# Nanobody substitutions against a catechol 2,3-dioxygenase-like enzyme

The target, a catechol 2,3-dioxygenase-like enzyme of the lactoylglutathione lyase family: MDWKLEVVIVPVSDVDRAKAFYADTLGFTVDTDHSAGDSFRVVQVTPPGSACSIVFGHGMGLSHTPGSLKGCQLVVSDIQAAHAHLEANGVANSGPQHFENGTMTPGPDPQDQDYGSFIFFDDPDGNTWAIQQVKRSAR

The starting nanobody (VHH): QLQLVESGGGLVQAGGSLRLSCTASGSTSGMGWFRQGPGKEREFVAYILVDSGTTYYADSVKGRFTISRDNAKNTLYLQMNSLKSEDTAVYYCAANASLKSGKEVWGKGTRVTVSS

Predicted starting complex, target first:
Amino acid sequence: MDWKLEVVIVPVSDVDRAKAFYADTLGFTVDTDHSAGDSFRVVQVTPPGSACSIVFGHGMGLSHTPGSLKGCQLVVSDIQAAHAHLEANGVANSGPQHFENGTMTPGPDPQDQDYGSFIFFDDPDGNTWAIQQVKRSAR
Amino acid sequence: QLQLVESGGGLVQAGGSLRLSCTASGSTSGMGWFRQGPGKEREFVAYILVDSGTTYYADSVKGRFTISRDNAKNTLYLQMNSLKSEDTAVYYCAANASLKSGKEVWGKGTRVTVSS
Repeated sequence: MDWKLEVVIVPVSDVDRAKAFYADTLGFTVDTDHSAGDSFRVVQVTPPGSACSIVFGHGMGLSHTPGSLKGCQLVVSDIQAAHAHLEANGVANSGPQHFENGTMTPGPDPQDQDYGSFIFFDDPDGNTWAIQQVKRSAR
Repeated sequence: QLQLVESGGGLVQAGGSLRLSCTASGSTSGMGWFRQGPGKEREFVAYILVDSGTTYYADSVKGRFTISRDNAKNTLYLQMNSLKSEDTAVYYCAANASLKSGKEVWGKGTRVTVSS
């Protein structure tokens, strides 16, 4: 079985605001922005280098609470570059973090291990994201 | 200029199946089905992106309805299985010509009645 995760739906309260955040602020590529009157809109954006996309909209027949998606993860090859990108674009974020004795501690992983360094941030609706570093080619 | 023509509506018994068609007169980048039941607002049913084939479904129809297209015929389909009385509605085809934004176009609709 060759399974692929194609799309994750991100529940938002304001589609234009979400599009501005994911596309303009984070730099995700807009694949689709379709509407049908005022009753339906679908926006799909893809993180650069990802085969999986995120989708948000309204009138899609889904009863998700805006901001209810927690713990989505991104992988980057350089956590310090990701931090600089978030800072340059005004995204409130945790700064680099790492686990030390079961506790999240400020600063990147002192051993610089893959998956050892994190940054956390929220979108405008409170959906939560984490970034992890993997120094080999990002998947 | 883009025109959409639905067909395939009719009377069907609960539990039955029906296939709707929508033929587009020109290029589309996304197409979908919407419906309006008696005394209700128009609601989303299913949508397909023409280039990627990605599909979206309302929760109420997942597992029962399948949206598809025939590129050679420029035709959108909605296969409706396990029909229920609450599926009774006028079904509308809608389309977008542009990938990233544009004016949507609507068909005139085809009536589906599900009898118990």

The site lies mostly on the target's β-strands. It mixes nonpolar side chains (Val7, Ile9, Phe40, Val42) with polar ones (Asp31, Thr32, His34, Gln44), and a loop adds Met60 and Leu62.

All structures and changes in binding come from computation, not experiment. Residues are numbered sequentially, without an antibody numbering scheme. Each trial alters the current lead, the best design so far, and is compared with it. The first lead is the starting nanobody, which cannot be placed reliably on the target, so its contacts are unknown.

## The nanobody's binding loops

Trial 1 puts tyrosine in place of Gly30, in CDR1, the first binding loop. True or false: the variant and the current lead bind about equally?

Prediction: False; the variant binds worse. Its placement is uncertain too, so contacts offer no explanation.

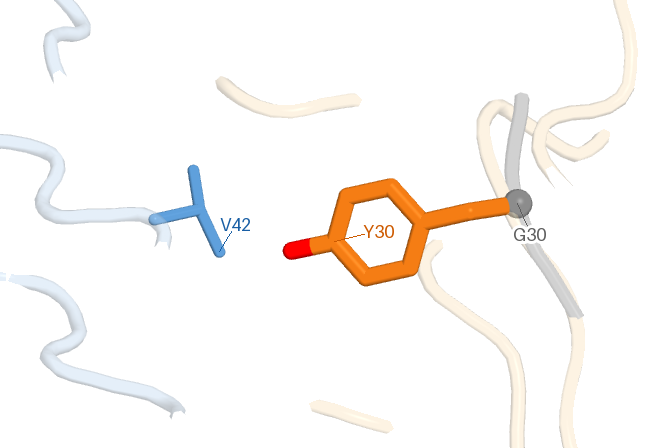
Tyrosine (new, orange) in place of Gly30 (old, gray), with target Val42 (blue). Dashes in these pictures mark polar contacts in a single prediction; the text follows the consensus of the predictions, so the two can differ.

Trial 2 puts tyrosine in place of neighboring Ser29. Can you order it without worrying about losing binding?

Prediction: No, binding likely drops. Tyrosine keeps a hydroxyl but holds it much farther from the backbone, which may not suit this loop.

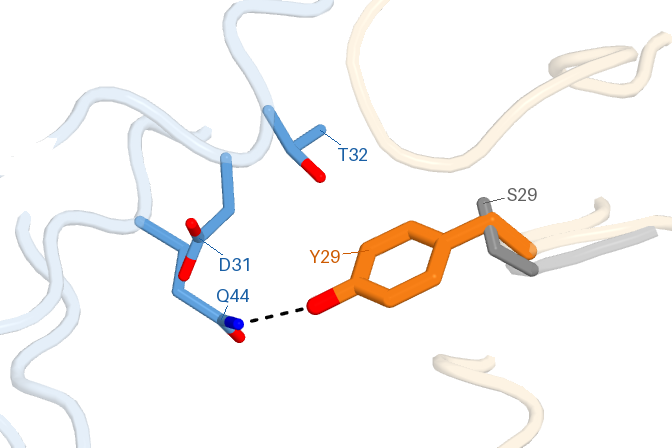
Tyrosine in place of Ser29, with target Asp31, Thr32 and Gln44.

Trial 3 puts arginine in place of Glu104, near the end of CDR3. Does reversing the charge leave binding unchanged?

Prediction: No, binding goes down. The target is acidic overall, but added positive charge alone does not seem enough.

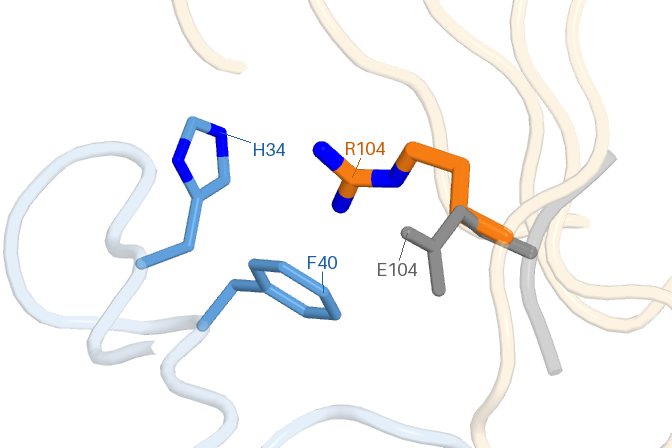
Arginine in place of Glu104, with target His34 and Phe40.

Trial 4 puts serine in place of Gly30. True or false: binding stays about the same?

Prediction: False; it weakens. Since even a small side chain fares poorly, bulk alone probably does not explain the tyrosine result here.

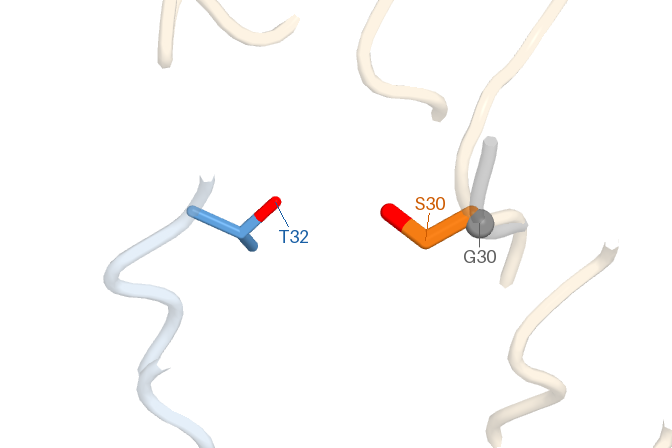
Serine in place of Gly30, with target Thr32.

Trial 5 puts tyrosine in place of both Leu49 in CDR2 and Ser101 in CDR3. Can you add these rings without losing binding?

Prediction: No, binding likely drops. No dependable contacts emerge, and either substitution could be responsible.

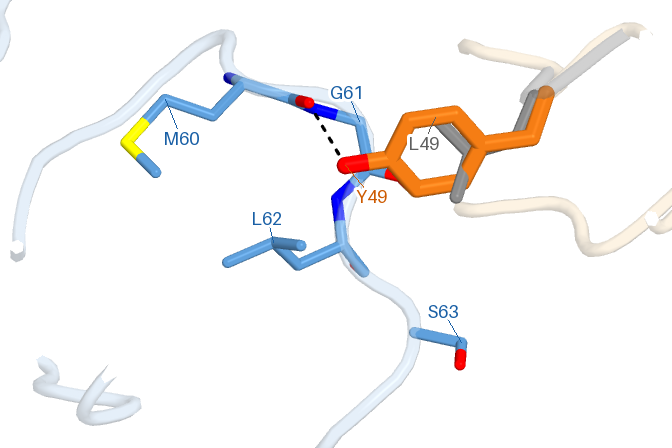
Tyrosine in place of Leu49, with target Met60, Gly61, Leu62 and Ser63.

Trial 6 puts lysine in place of Tyr56, just past CDR2, and serine in place of Asn96, early in CDR3. Is binding unchanged?

Prediction: No, it goes down. Losing an aromatic surface may matter, but the two effects cannot be separated.

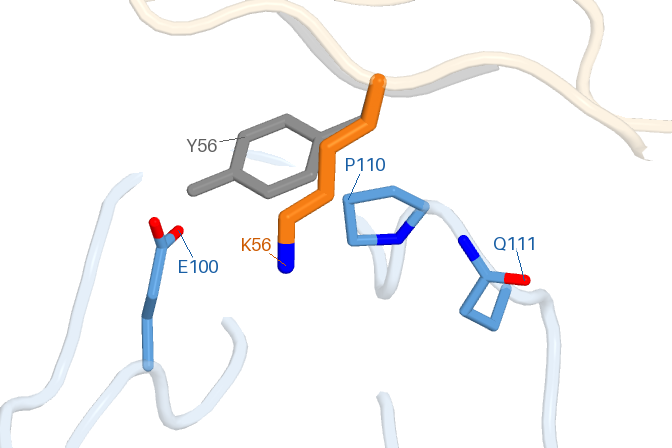
Lysine in place of Tyr56, with target Glu100, Pro110 and Gln111.

Trial 7 puts lysine in place of Gly30. True or false: this variant matches the current lead?

Prediction: False; it binds worse. Aromatic, small polar and charged replacements all fall short, suggesting that the loop needs glycine's backbone freedom or has no room for a side chain.

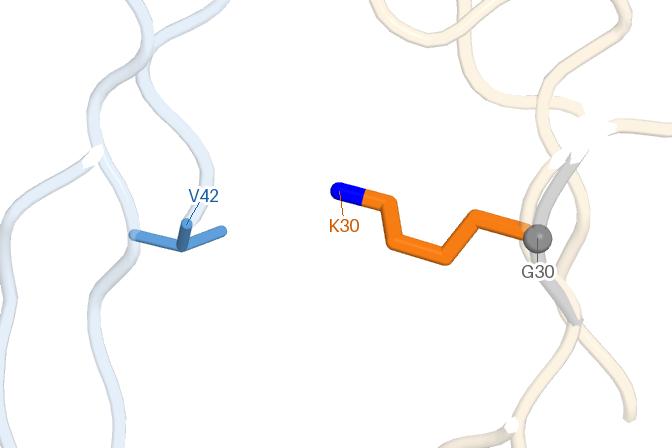
Lysine in place of Gly30, with target Val42.

Trial 8 puts tyrosine in place of Glu104. Can you trade the charge for a ring without losing binding?

Prediction: No, binding likely drops. Glutamate outranks both alternatives, for reasons these uncertain structures do not reveal.

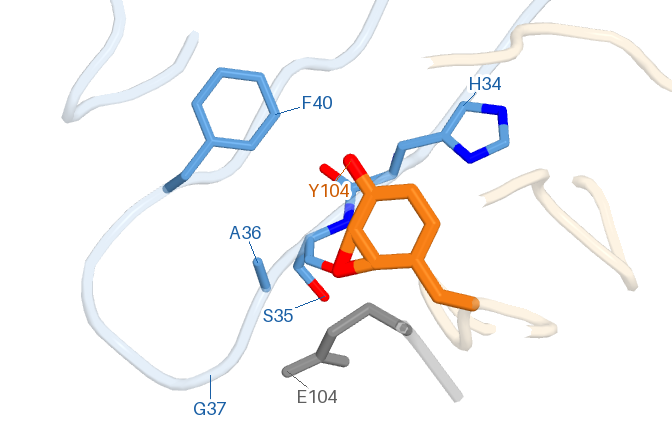
Tyrosine in place of Glu104, with target His34, Ala36 and Phe40.

Trial 9 puts threonine in place of Ser98 and methionine in place of Ser101. Do these larger CDR3 side chains leave binding unchanged?

Prediction: No, binding goes down. The loop may prefer small polar residues at one or both positions.

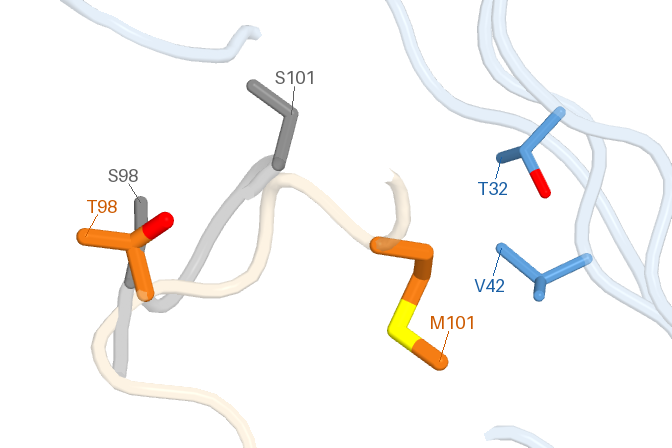
Threonine in place of Ser98 and methionine in place of Ser101, with target Thr32 and Val42.

Trial 10 puts alanine in place of Thr54 in CDR2 and glycine in place of Leu99 in CDR3. True or false: binding stays about level?

Prediction: False; the variant binds better and becomes the current lead. It now has a credible position on the target, with Ala54 grazing target Val7 and Gly99 making no lasting contact. Trimming may relieve crowding or let CDR3 bend differently, but neither substitution can be credited alone.

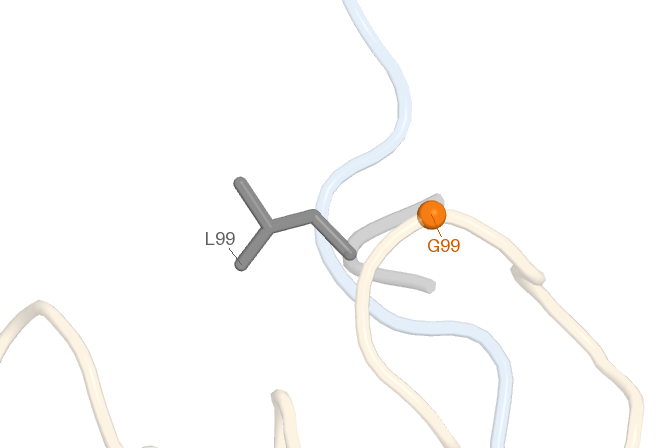
Glycine in place of Leu99, with no target residue near enough to draw.

## The surface around target His34 and Met60

Trial 11 puts histidine in place of Tyr47, a framework residue that hydrogen-bonds to target His34 and rests against His34, Phe40 and Val42. Can you order it without risking binding?

Prediction: No, binding likely drops, and the nanobody's placement becomes uncertain. The smaller, more polar ring probably cannot supply both tyrosine's packing and the reach of its hydroxyl.

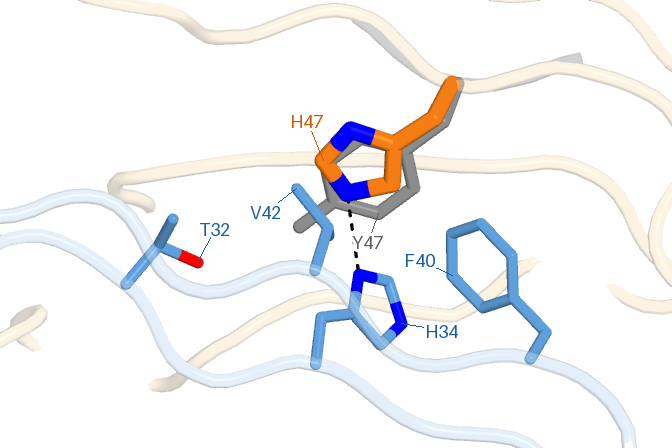
Histidine in place of Tyr47, with target Thr32, His34, Phe40 and Val42.

Trial 12 puts phenylalanine in place of Ser52 and arginine in place of Tyr56. Ser52 brushes target Glu6, Val7 and Gln44, while Tyr56 lies against target Ile9, Met60 and Leu62. Is binding unchanged?

Prediction: No, it falls sharply, and the binding geometry is no longer clear. Arginine may bring a charge onto a hydrophobic patch, phenylalanine may crowd a largely polar spot, or both.

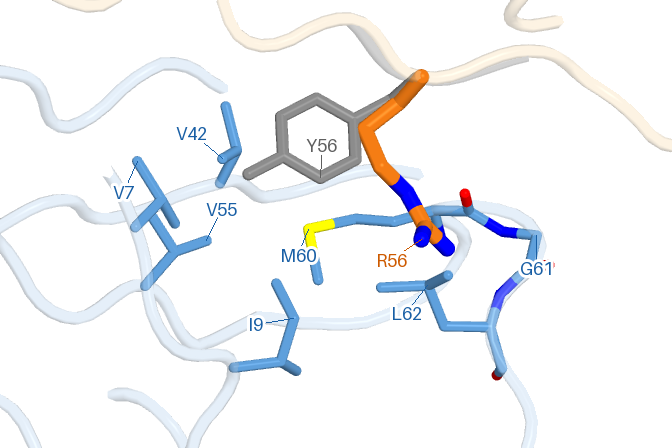
Arginine in place of Tyr56, overlaid on the current lead's pose, with target Ile9, Met60 and Leu62.

Trial 13 puts tryptophan in place of Ser101, which lightly contacts target Val30 and Asp33. True or false: the two designs bind about equally?

Prediction: False; the variant binds worse and cannot be placed reliably. Every variant that enlarges Ser101 loses ground, suggesting limited room, though only this one isolates the position.

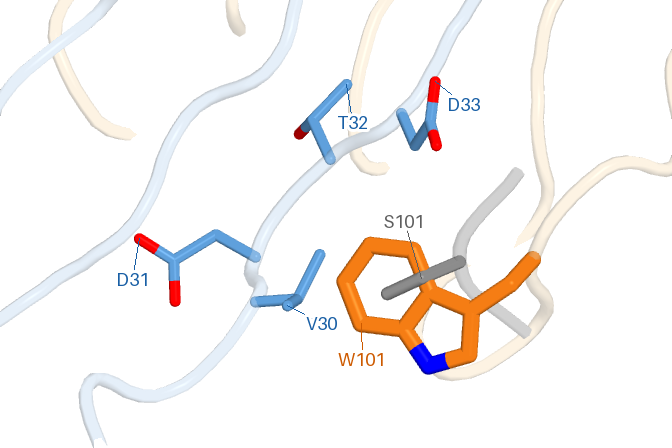
Tryptophan in place of Ser101, with target Val30 through Asp33.

Trial 14 puts valine in place of Asn96, which skims target Thr32, Asp33 and His34. Can you make this substitution without losing binding?

Prediction: Yes, binding should improve greatly, and the variant becomes the current lead. Val96 packs against target His34. A compact nonpolar group probably covers that ring better than an amide, which is costly to pull out of water.

Elsewhere, Ser29 gains a backbone hydrogen bond to target Thr32, and Ser52 a hydrogen bond to target Gln44, suggesting a closer overall fit. The nanobody's Asp51 also comes near target Asp31.

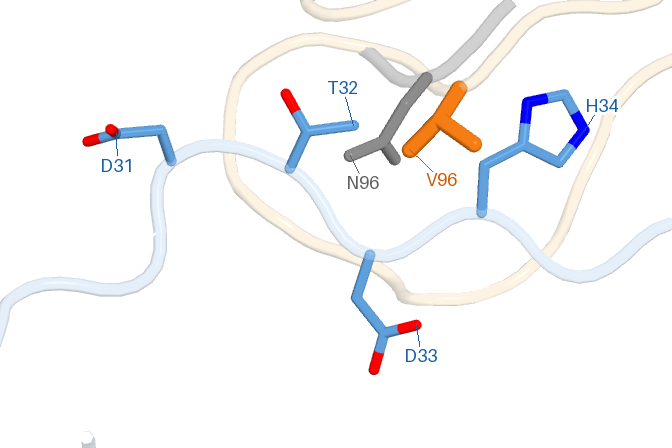
Valine in place of Asn96, with target Asp31 through His34.

## CDR2 and the middle of CDR3

Trial 15 puts arginine in place of Asp51, whose negative charge sits near that of target Asp31. Does this leave binding unchanged?

Prediction: No, binding goes up, and the variant becomes the current lead. Arg51 forms a salt bridge with target Asp31 and hydrogen-bonds to target Thr46 and Ser53. The gain likely comes from turning repulsion into attraction, using a guanidinium group that can serve several partners at once.

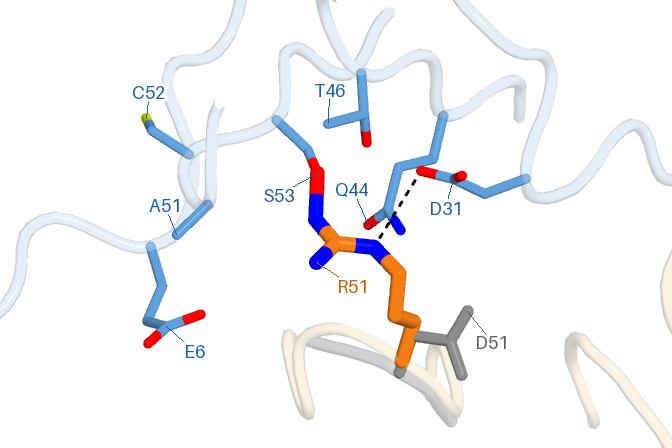
Arginine in place of Asp51, with target Asp31, Thr46 and Ser53.

Trial 16 puts serine in place of Gly99 and arginine in place of Lys100. Neither original residue touches the target consistently. True or false: binding stays about equal?

Prediction: True, and the current lead is kept. The replacements make no lasting contact either, which probably explains why these modest changes matter little.

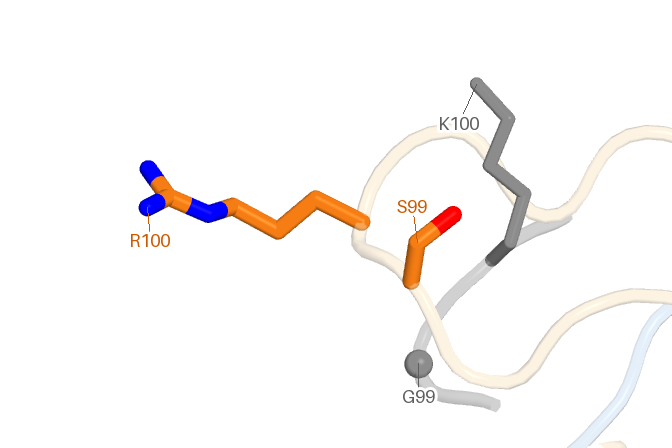
Serine in place of Gly99 and arginine in place of Lys100, with no target residue near enough to draw.

Trial 17 puts phenylalanine in place of Ala54, which just reaches target Val7. Can you order it without worrying about losing binding?

Prediction: No, binding likely drops steeply. Phe54 packs against target Val7 and Ile9, so the contacts alone do not explain the loss. Fitting the ring may strain CDR2 or displace its neighbors. A preference for small size would also agree with trial 10.

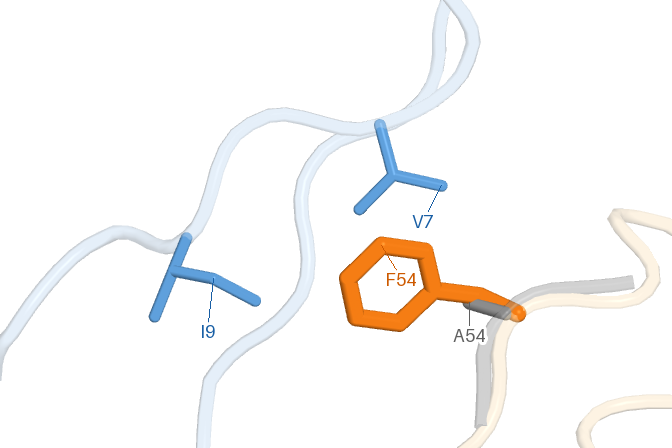
Phenylalanine in place of Ala54, with target Val7 and Ile9.

Trial 18 puts asparagine in place of Ser52, which hydrogen-bonds to target Gln44. Is binding unchanged?

Prediction: Yes, essentially, and the current lead stays. Asn52 hydrogen-bonds to target Glu6, Gln44 and Ser53 and rests against Val7. The nanobody's Arg51 gains packing against target Gln44, while its Leu49 loses packing against target Val42. That loss, and the cost of stripping water from an amide, may cancel the gains.

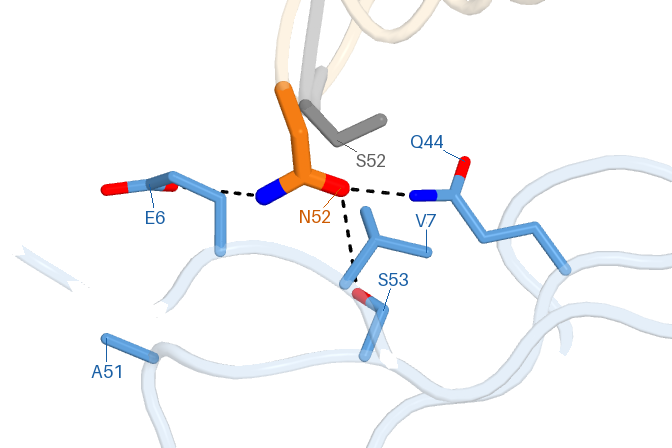
Asparagine in place of Ser52, with target Glu6, Val7, Gln44 and Ser53.

## The whole interface

The best design comes from trial 15 and is predicted to bind far better than the start. It carries arginine in place of Asp51, alanine in place of Thr54, valine in place of Asn96 and glycine in place of Leu99.

Its sequence: QLQLVESGGGLVQAGGSLRLSCTASGSTSGMGWFRQGPGKEREFVAYILVRSGATYYADSVKGRFTISRDNAKNTLYLQMNSLKSEDTAVYYCAAVASGKSGKEVWGKGTRVTVSS

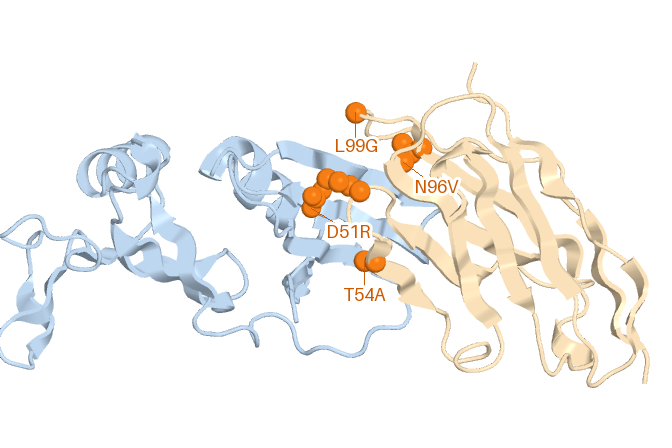
The final complex, with the target pale blue, the nanobody pale orange and side chains that differ from the start as orange spheres.

The predictions favor a binder that covers target His34, Phe40 and Val42 with aromatic and nonpolar side chains, notably Tyr47 and a compact Val96, supported by Leu49. The binder's Glu104 also rests against His34, and its Tyr56 covers target Ile9, Met60 and Leu62. Framework residues Phe34, Phe44 and Trp106 extend the modelled packing, although no trial tests them.

Beside this surface, the predictions favor polar groups with specific partners: Arg51 opposite target Asp31, serine or asparagine at 52 for target Gln44, and Ser29 for target Thr32 and the backbone of Asp31.

They argue against a negative charge at binder position 51, replacing Gly30 or Glu104, giving up either interface tyrosine, and adding bulk at 29, 54 or 101. The evidence for Tyr56 comes only from paired substitutions. As positions 52 and 54 show, extra contacts do not by themselves improve predicted binding.